# A nanobody interface with a Streptomyces SsgA family regulator

The target is an SsgA family sporulation/cell division regulator from Streptomyces.

Target sequence: MSQHLTPVLRAVTAVVSVPDRRGAPLPARLRYDPADPYAVRLSLGRPGTGPVDWVFARDLLAEGLRRPAGEGDVLVFPRHGCLPDTLRIVLRRPGAGAALVELPASETERFLRDTWELVPPGTEAAHAGIESGLARLTARRD

Starting nanobody (VHH), numbered sequentially along the chain: QVQLVESGGGLVQVGGSLRLSCVVSGSVGSIWAMGWYRQAPGKRREMVADIFVGGITEYAGSVKGRFTISRDNAKKTSYLQMNNVKPEDTGVYYCRLYTRGSYWGQGTQVTVSS

Predicted starting complex, target first:
Amino acid sequence: MSQHLTPVLRAVTAVVSVPDRRGAPLPARLRYDPADPYAVRLSLGRPGTGPVDWVFARDLLAEGLRRPAGEGDVLVFPRHGCLPDTLRIVLRRPGAGAALVELPASETERFLRDTWELVPPGTEAAHAGIESGLARLTARRD
Amino acid sequence: QVQLVESGGGLVQVGGSLRLSCVVSGSVGSIWAMGWYRQAPGKRREMVADIFVGGITEYAGSVKGRFTISRDNAKKTSYLQMNNVKPEDTGVYYCRLYTRGSYWGQGTQVTVSS
């Protein structure tokens, strides 16, 4: 099976904007834990408060680097010529509006490559454990 | 079917103003963002402005402070207010709709004369 696997961590600086406010830099971290192999965690530091965590699909982040992609409260938009190293993530809160998070696209790509070396796409189920595999097998019975 | 129709293009003198409109017709799912892009002859299509769900806007550096993007959700319309236009602003302006798919309008010509 797998050996002891160290999570992938990458510290970056995000620029976070909310409506009617200029973007402000915040410390951020991307985390991938092979024990939760389908997900990535984005932690955003806020002035005067602890970090705010967002958990979403690794595949959503990967798709959003190539083309606009969305799932639930997380939308990911790729870089464009005017912002060549900027990945844009919109995080939505019901009743509270949205925030735009700008991350270095190159650092995000390196993060994903490191996660793919650790747990290649298509092999996540083996790392998620036997319970997930059994649930899928039983769901296929008519 | 989803269609995007731009209007409001035309001739404008340097330093003048112009307002572009884009109307979305047809049935769309969740709208993630609406945007305006432009293409000058011989150049690649470039982003001008995006407005995201929740009202956050983003502008190309070359237009920041001069152009304003807005949207009217009830009319399914986005607007690009172009102020203090420059010769570099000449081109075909395309509306873009970001949803599960991505849709483009046919374009409207903006020509800035000296």

Nothing here has been measured: the structures and all effects on binding are a model's predictions.

## CDR2 and the target's strands

Round 1 makes G54S, and predicted binding moves sharply downward relative to the parent, the best design so far. In the parent, binder Gly54 only grazes target Pro19 and Ala98. With serine there, the model cannot place the nanobody reliably. Such light contacts do not explain the loss, though glycine may permit a loop shape or a close approach that a side chain hinders.

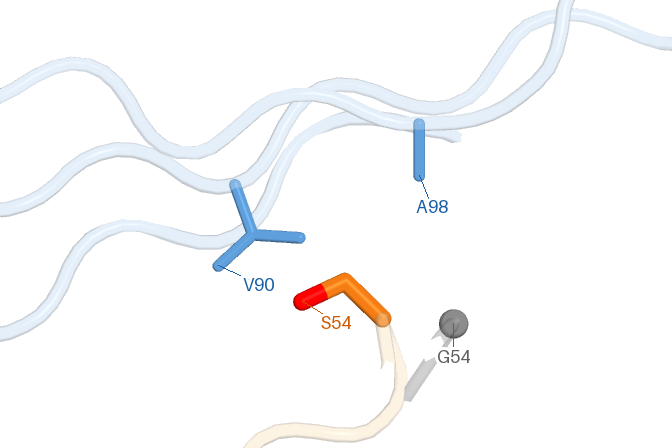
G54S beside target Val90 and Ala98, with the old side chain in gray, the new one in orange and target residues in blue. Dashes in these pictures mark polar contacts in a single prediction; the text follows the consensus of the predictions, so the two can differ.

Round 2, F52Q, brings a decline in predicted affinity. Binder Phe52 rests against target Phe77, Val90 and Leu100, a hydrophobic patch on the strands, while the glutamine variant has no dependable position. A flexible, polar amide is probably a poor substitute for a broad ring on this surface.

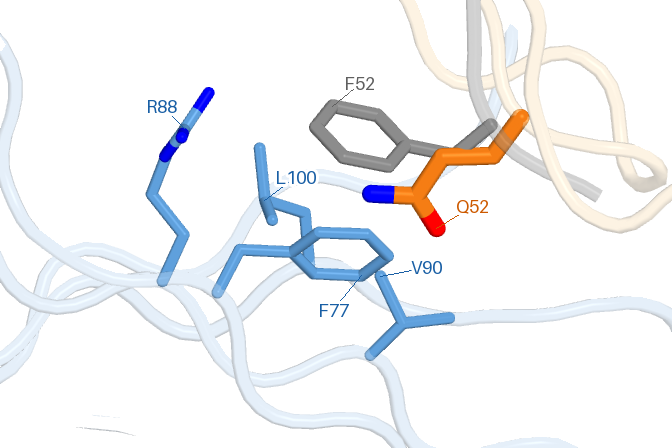
F52Q laid onto the parent's pose, with target Phe77, Arg88, Val90 and Leu100.

In round 3, I56N is expected to lower affinity greatly. Binder Ile56 lies against target Pro19, Ala98, Ala99 and Leu100, all nonpolar, and with asparagine the complex becomes uncertain. The two side chains are similar in size, which suggests that polarity is the problem: an amide would give up water here with few hydrogen bonds in return.

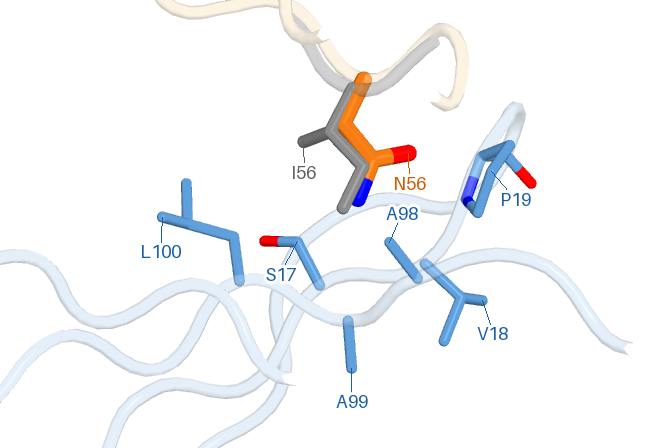
I56N laid onto the parent's pose, with target Ser17, Val18, Pro19, Ala98, Ala99 and Leu100.

## The surface around target Phe77

Round 4 introduces W32T into CDR1 and decreases the computed affinity. Binder Trp32 spreads across target Pro68, Ala69, Gly70, Leu75 and Phe77. The threonine variant cannot be placed with confidence, and its short side chain presumably covers little of what the indole does.

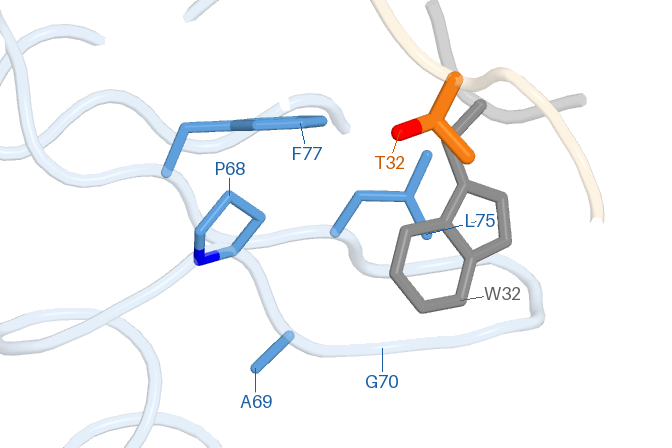
W32T with target Pro68, Ala69, Gly70, Leu75 and Phe77.

With Y98G in round 5, the modelled association seems to deteriorate severely. Binder Tyr98, in CDR3, leans on target Phe77, and the glycine variant yields no trustworthy complex. Removing the side chain may both leave a gap and loosen the backbone.

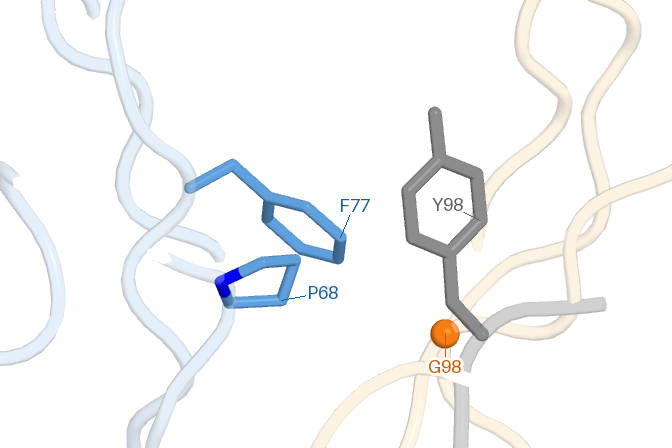
Y98G with target Pro68 and Phe77.

Round 6 makes F52L, and predicted binding moves far downward. The binder's ring against target Phe77, Val90 and Leu100 is gone, and no clear arrangement replaces it. Since leucine is also hydrophobic, the flat shape or aromatic character of phenylalanine appears to matter.

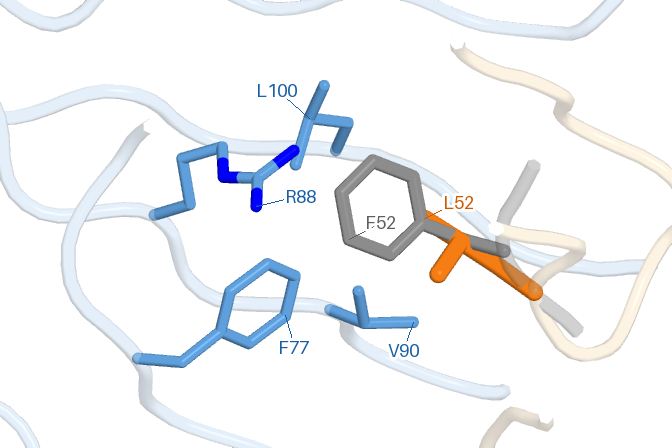
F52L with target Phe77, Arg88, Val90 and Leu100.

## CDR1 and CDR2 at the target's loops

Round 7, G54L, gives a steep decline in predicted affinity. The faint contact of binder Gly54 with target Pro19 and Ala98 gives way to an unresolved complex. A small polar residue and a larger nonpolar one now fare alike, which points to a need for glycine's compactness or backbone freedom.

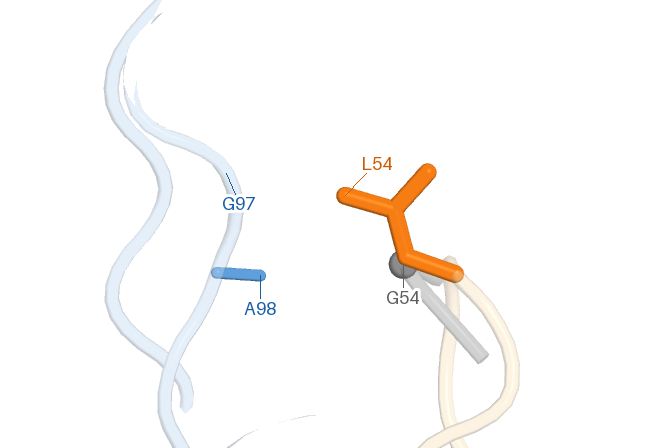
G54L with target Gly97 and Ala98.

In round 8, I56L is expected to leave affinity about intact, and the starting design remains the parent. Binder Leu56 keeps the contacts of isoleucine with target Pro19, Ala98, Ala99 and Leu100, and also reaches Ser17 and Val18. The patch seems to accept another aliphatic shape, but touching more residues brings no evident gain.

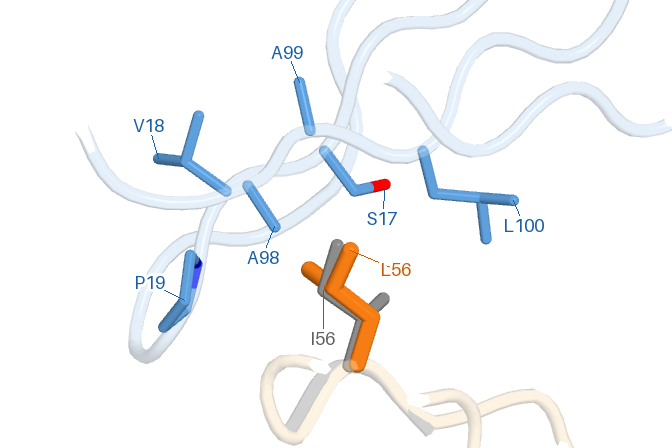
I56L with target Ser17, Val18, Pro19, Ala98, Ala99 and Leu100.

Introducing W32Q in round 9 decreases the computed affinity. Where binder Trp32 spans target Pro68 through Gly70, Leu75 and Phe77, glutamine leaves the placement in doubt. It is longer than threonine and still falls short of the parent, so this site probably favors a wide, largely nonpolar face.

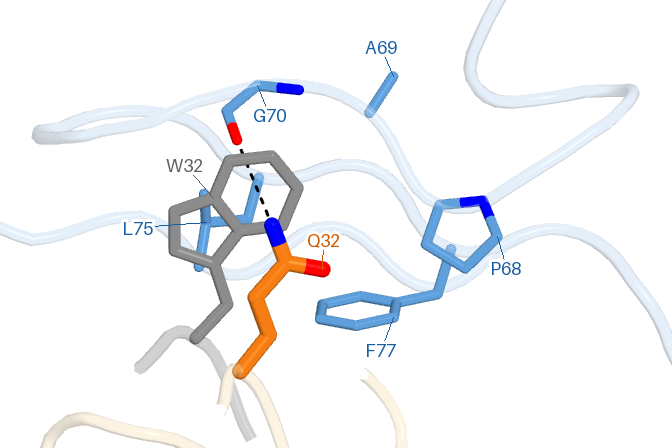
W32Q with target Pro68, Ala69, Gly70, Leu75 and Phe77.

With I56D in round 10, the modelled association seems to weaken. The nanobody also sits differently. Binder Asp56 leaves the nonpolar patch that isoleucine occupies and forms a salt bridge with target Arg79, while touching Glu109 and lying near the negative charges of both Asp85 and Glu109. A carboxylate is likely unwelcome in the original patch, and a new salt bridge in a rearranged complex need not signal progress.

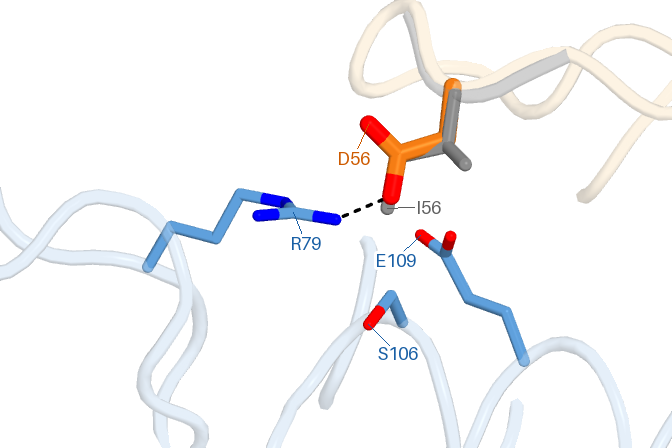
I56D with the parent laid onto the new pose, showing target Arg79, Ser106 and Glu109.

Round 11 makes I56M, and predicted binding moves strongly upward, so this variant becomes the parent. Binder Met56 retains target Pro19, Ala98, Ala99 and Leu100 and adds Val18 and Val90. Elsewhere, binder framework residues Glu46 and Met47 gain contact with target Cys82. A flexible, nonpolar side chain plausibly settles well into this patch, although the contacts alone do not establish why the gain is so large.

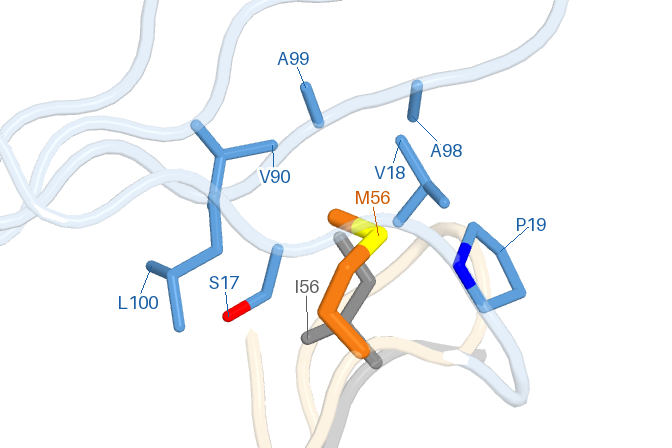
I56M with target Ser17, Val18, Pro19, Val90, Ala98, Ala99 and Leu100.

## CDR3 and the framework

Round 12, Y98D, improves predicted affinity over the parent and is carried forward with I56M. In this parent, binder Tyr98 touches target Pro68 and Phe77, and aspartate keeps both contacts. The framework changes more: binder Tyr37 gains a hydrogen bond to target His80 and lies against His80 and Cys82. Meanwhile, binder Glu46 loses target Cys82, and binder Met47 loses both His80 and Cys82.

Together with Y98G, tried on the starting design, this suggests that position 98 benefits from a side chain but does not need a ring. The gain may come indirectly, through the shifted framework contacts.

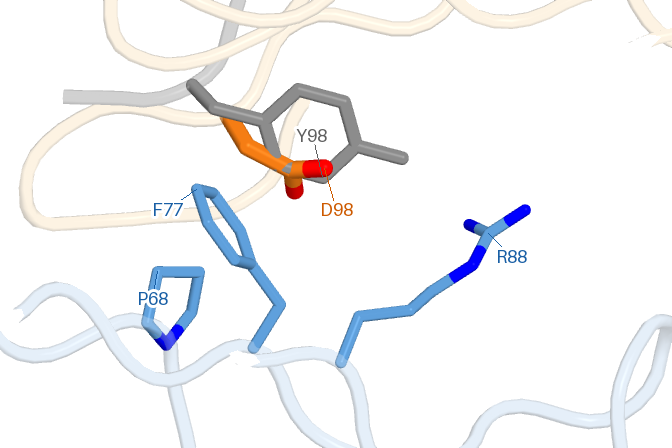
Y98D with target Pro68, Phe77 and Arg88.

## CDR2 near target Arg88 and Leu100

In round 13, E58T is expected to raise affinity, and the parent becomes I56M/Y98D/E58T. Binder Glu58 forms a salt bridge with target Arg88 but also sits close to the negative charge of target Glu102. Neutral Thr58 hydrogen-bonds to Arg88 instead. The likely benefit is that it keeps a polar partner for the arginine while removing the repulsion.

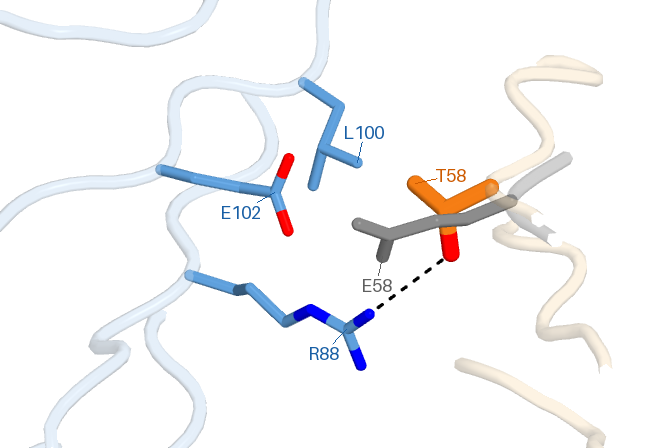
E58T with target Arg88, Leu100 and Glu102.

Introducing M56V in round 14 leaves the computed affinity about unchanged, and the parent keeps methionine. Binder Val56 loses target Val90, gains Ser17 and retains Val18, Pro19, Ala98, Ala99 and Leu100. Binder Thr58 trades its hydrogen bond to target Arg88 for contact with Leu100. In this background, then, neither methionine's reach to Val90 nor that hydrogen bond appears essential.

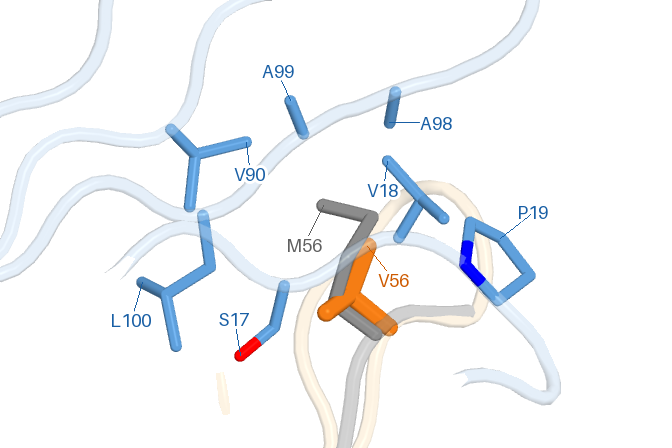
M56V with target Ser17, Val18, Pro19, Val90, Ala98, Ala99 and Leu100.

With F52L in round 15, now on the edited parent, the modelled association seems to deteriorate, and phenylalanine stays. Binder Leu52 touches the same target residues as Phe52: Phe77, Arg88, Val90 and Leu100. Elsewhere, binder Tyr37 loses its packing against target His80 and Cys82, and binder Arg45 loses Cys82. Binder Met47 picks up those two target residues, and binder Thr58 meets target Leu83.

Leucine thus falls short in both backgrounds. Having the same neighbors does not guarantee the same fit, and the ring probably fills this space better.

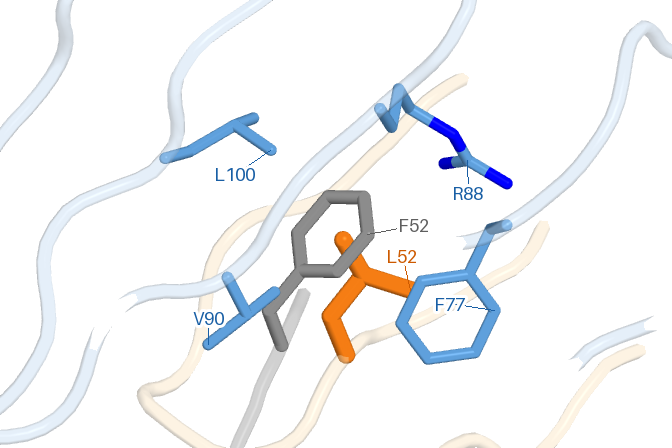
F52L in the edited parent, with target Phe77, Arg88, Val90 and Leu100.

## The interface as a whole

The best design overall is I56M/E58T/Y98D, predicted to bind far better than the start and modelled with a confident interface.

Final sequence: QVQLVESGGGLVQVGGSLRLSCVVSGSVGSIWAMGWYRQAPGKRREMVADIFVGGMTTYAGSVKGRFTISRDNAKKTSYLQMNNVKPEDTGVYYCRLDTRGSYWGQGTQVTVSS

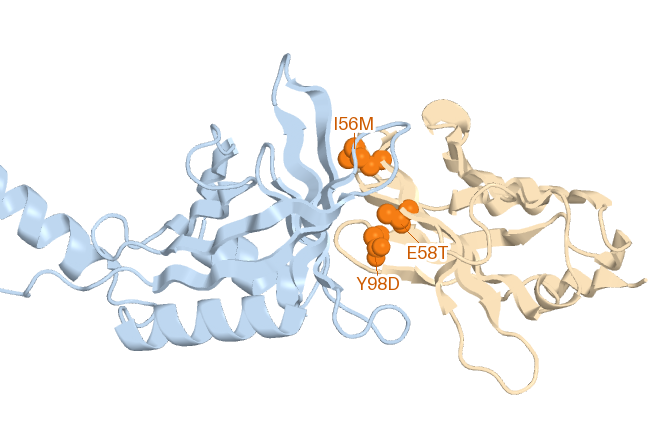
The final complex, with the target in pale blue, the binder in pale orange and the side chains changed by I56M/E58T/Y98D as orange spheres.

The predictions favor a binder that covers the target's hydrophobic strand surface with aromatic and aliphatic side chains. Binder Trp32 and Phe52 supply the rings around target Phe77, which binder Ala33 and Asp98 also touch. Position 56 needs a nonpolar side chain for the patch from target Pro19 across to Leu100. Methionine gives the large predicted gain there, and valine does about as well in the final background. Position 54 is best left as glycine, and aspartate is the preferred residue of those tried at 98.

Around that core, the predictions favor neutral, polar threonine at binder position 58, near target Arg88 and Glu102. Binder Asp50 keeps a salt bridge to Arg88, while binder Tyr37, Arg45, Met47 and Arg96 meet the target loop carrying His80, Cys82 and Leu83. These last binder positions, Asp50 included, are never edited, so their importance is untested.

The changes to avoid, according to the model, are smaller polar residues at 32, loss of the ring at 52, a side chain at 54, an amide or acid at 56, a negative charge at 58 and glycine at 98.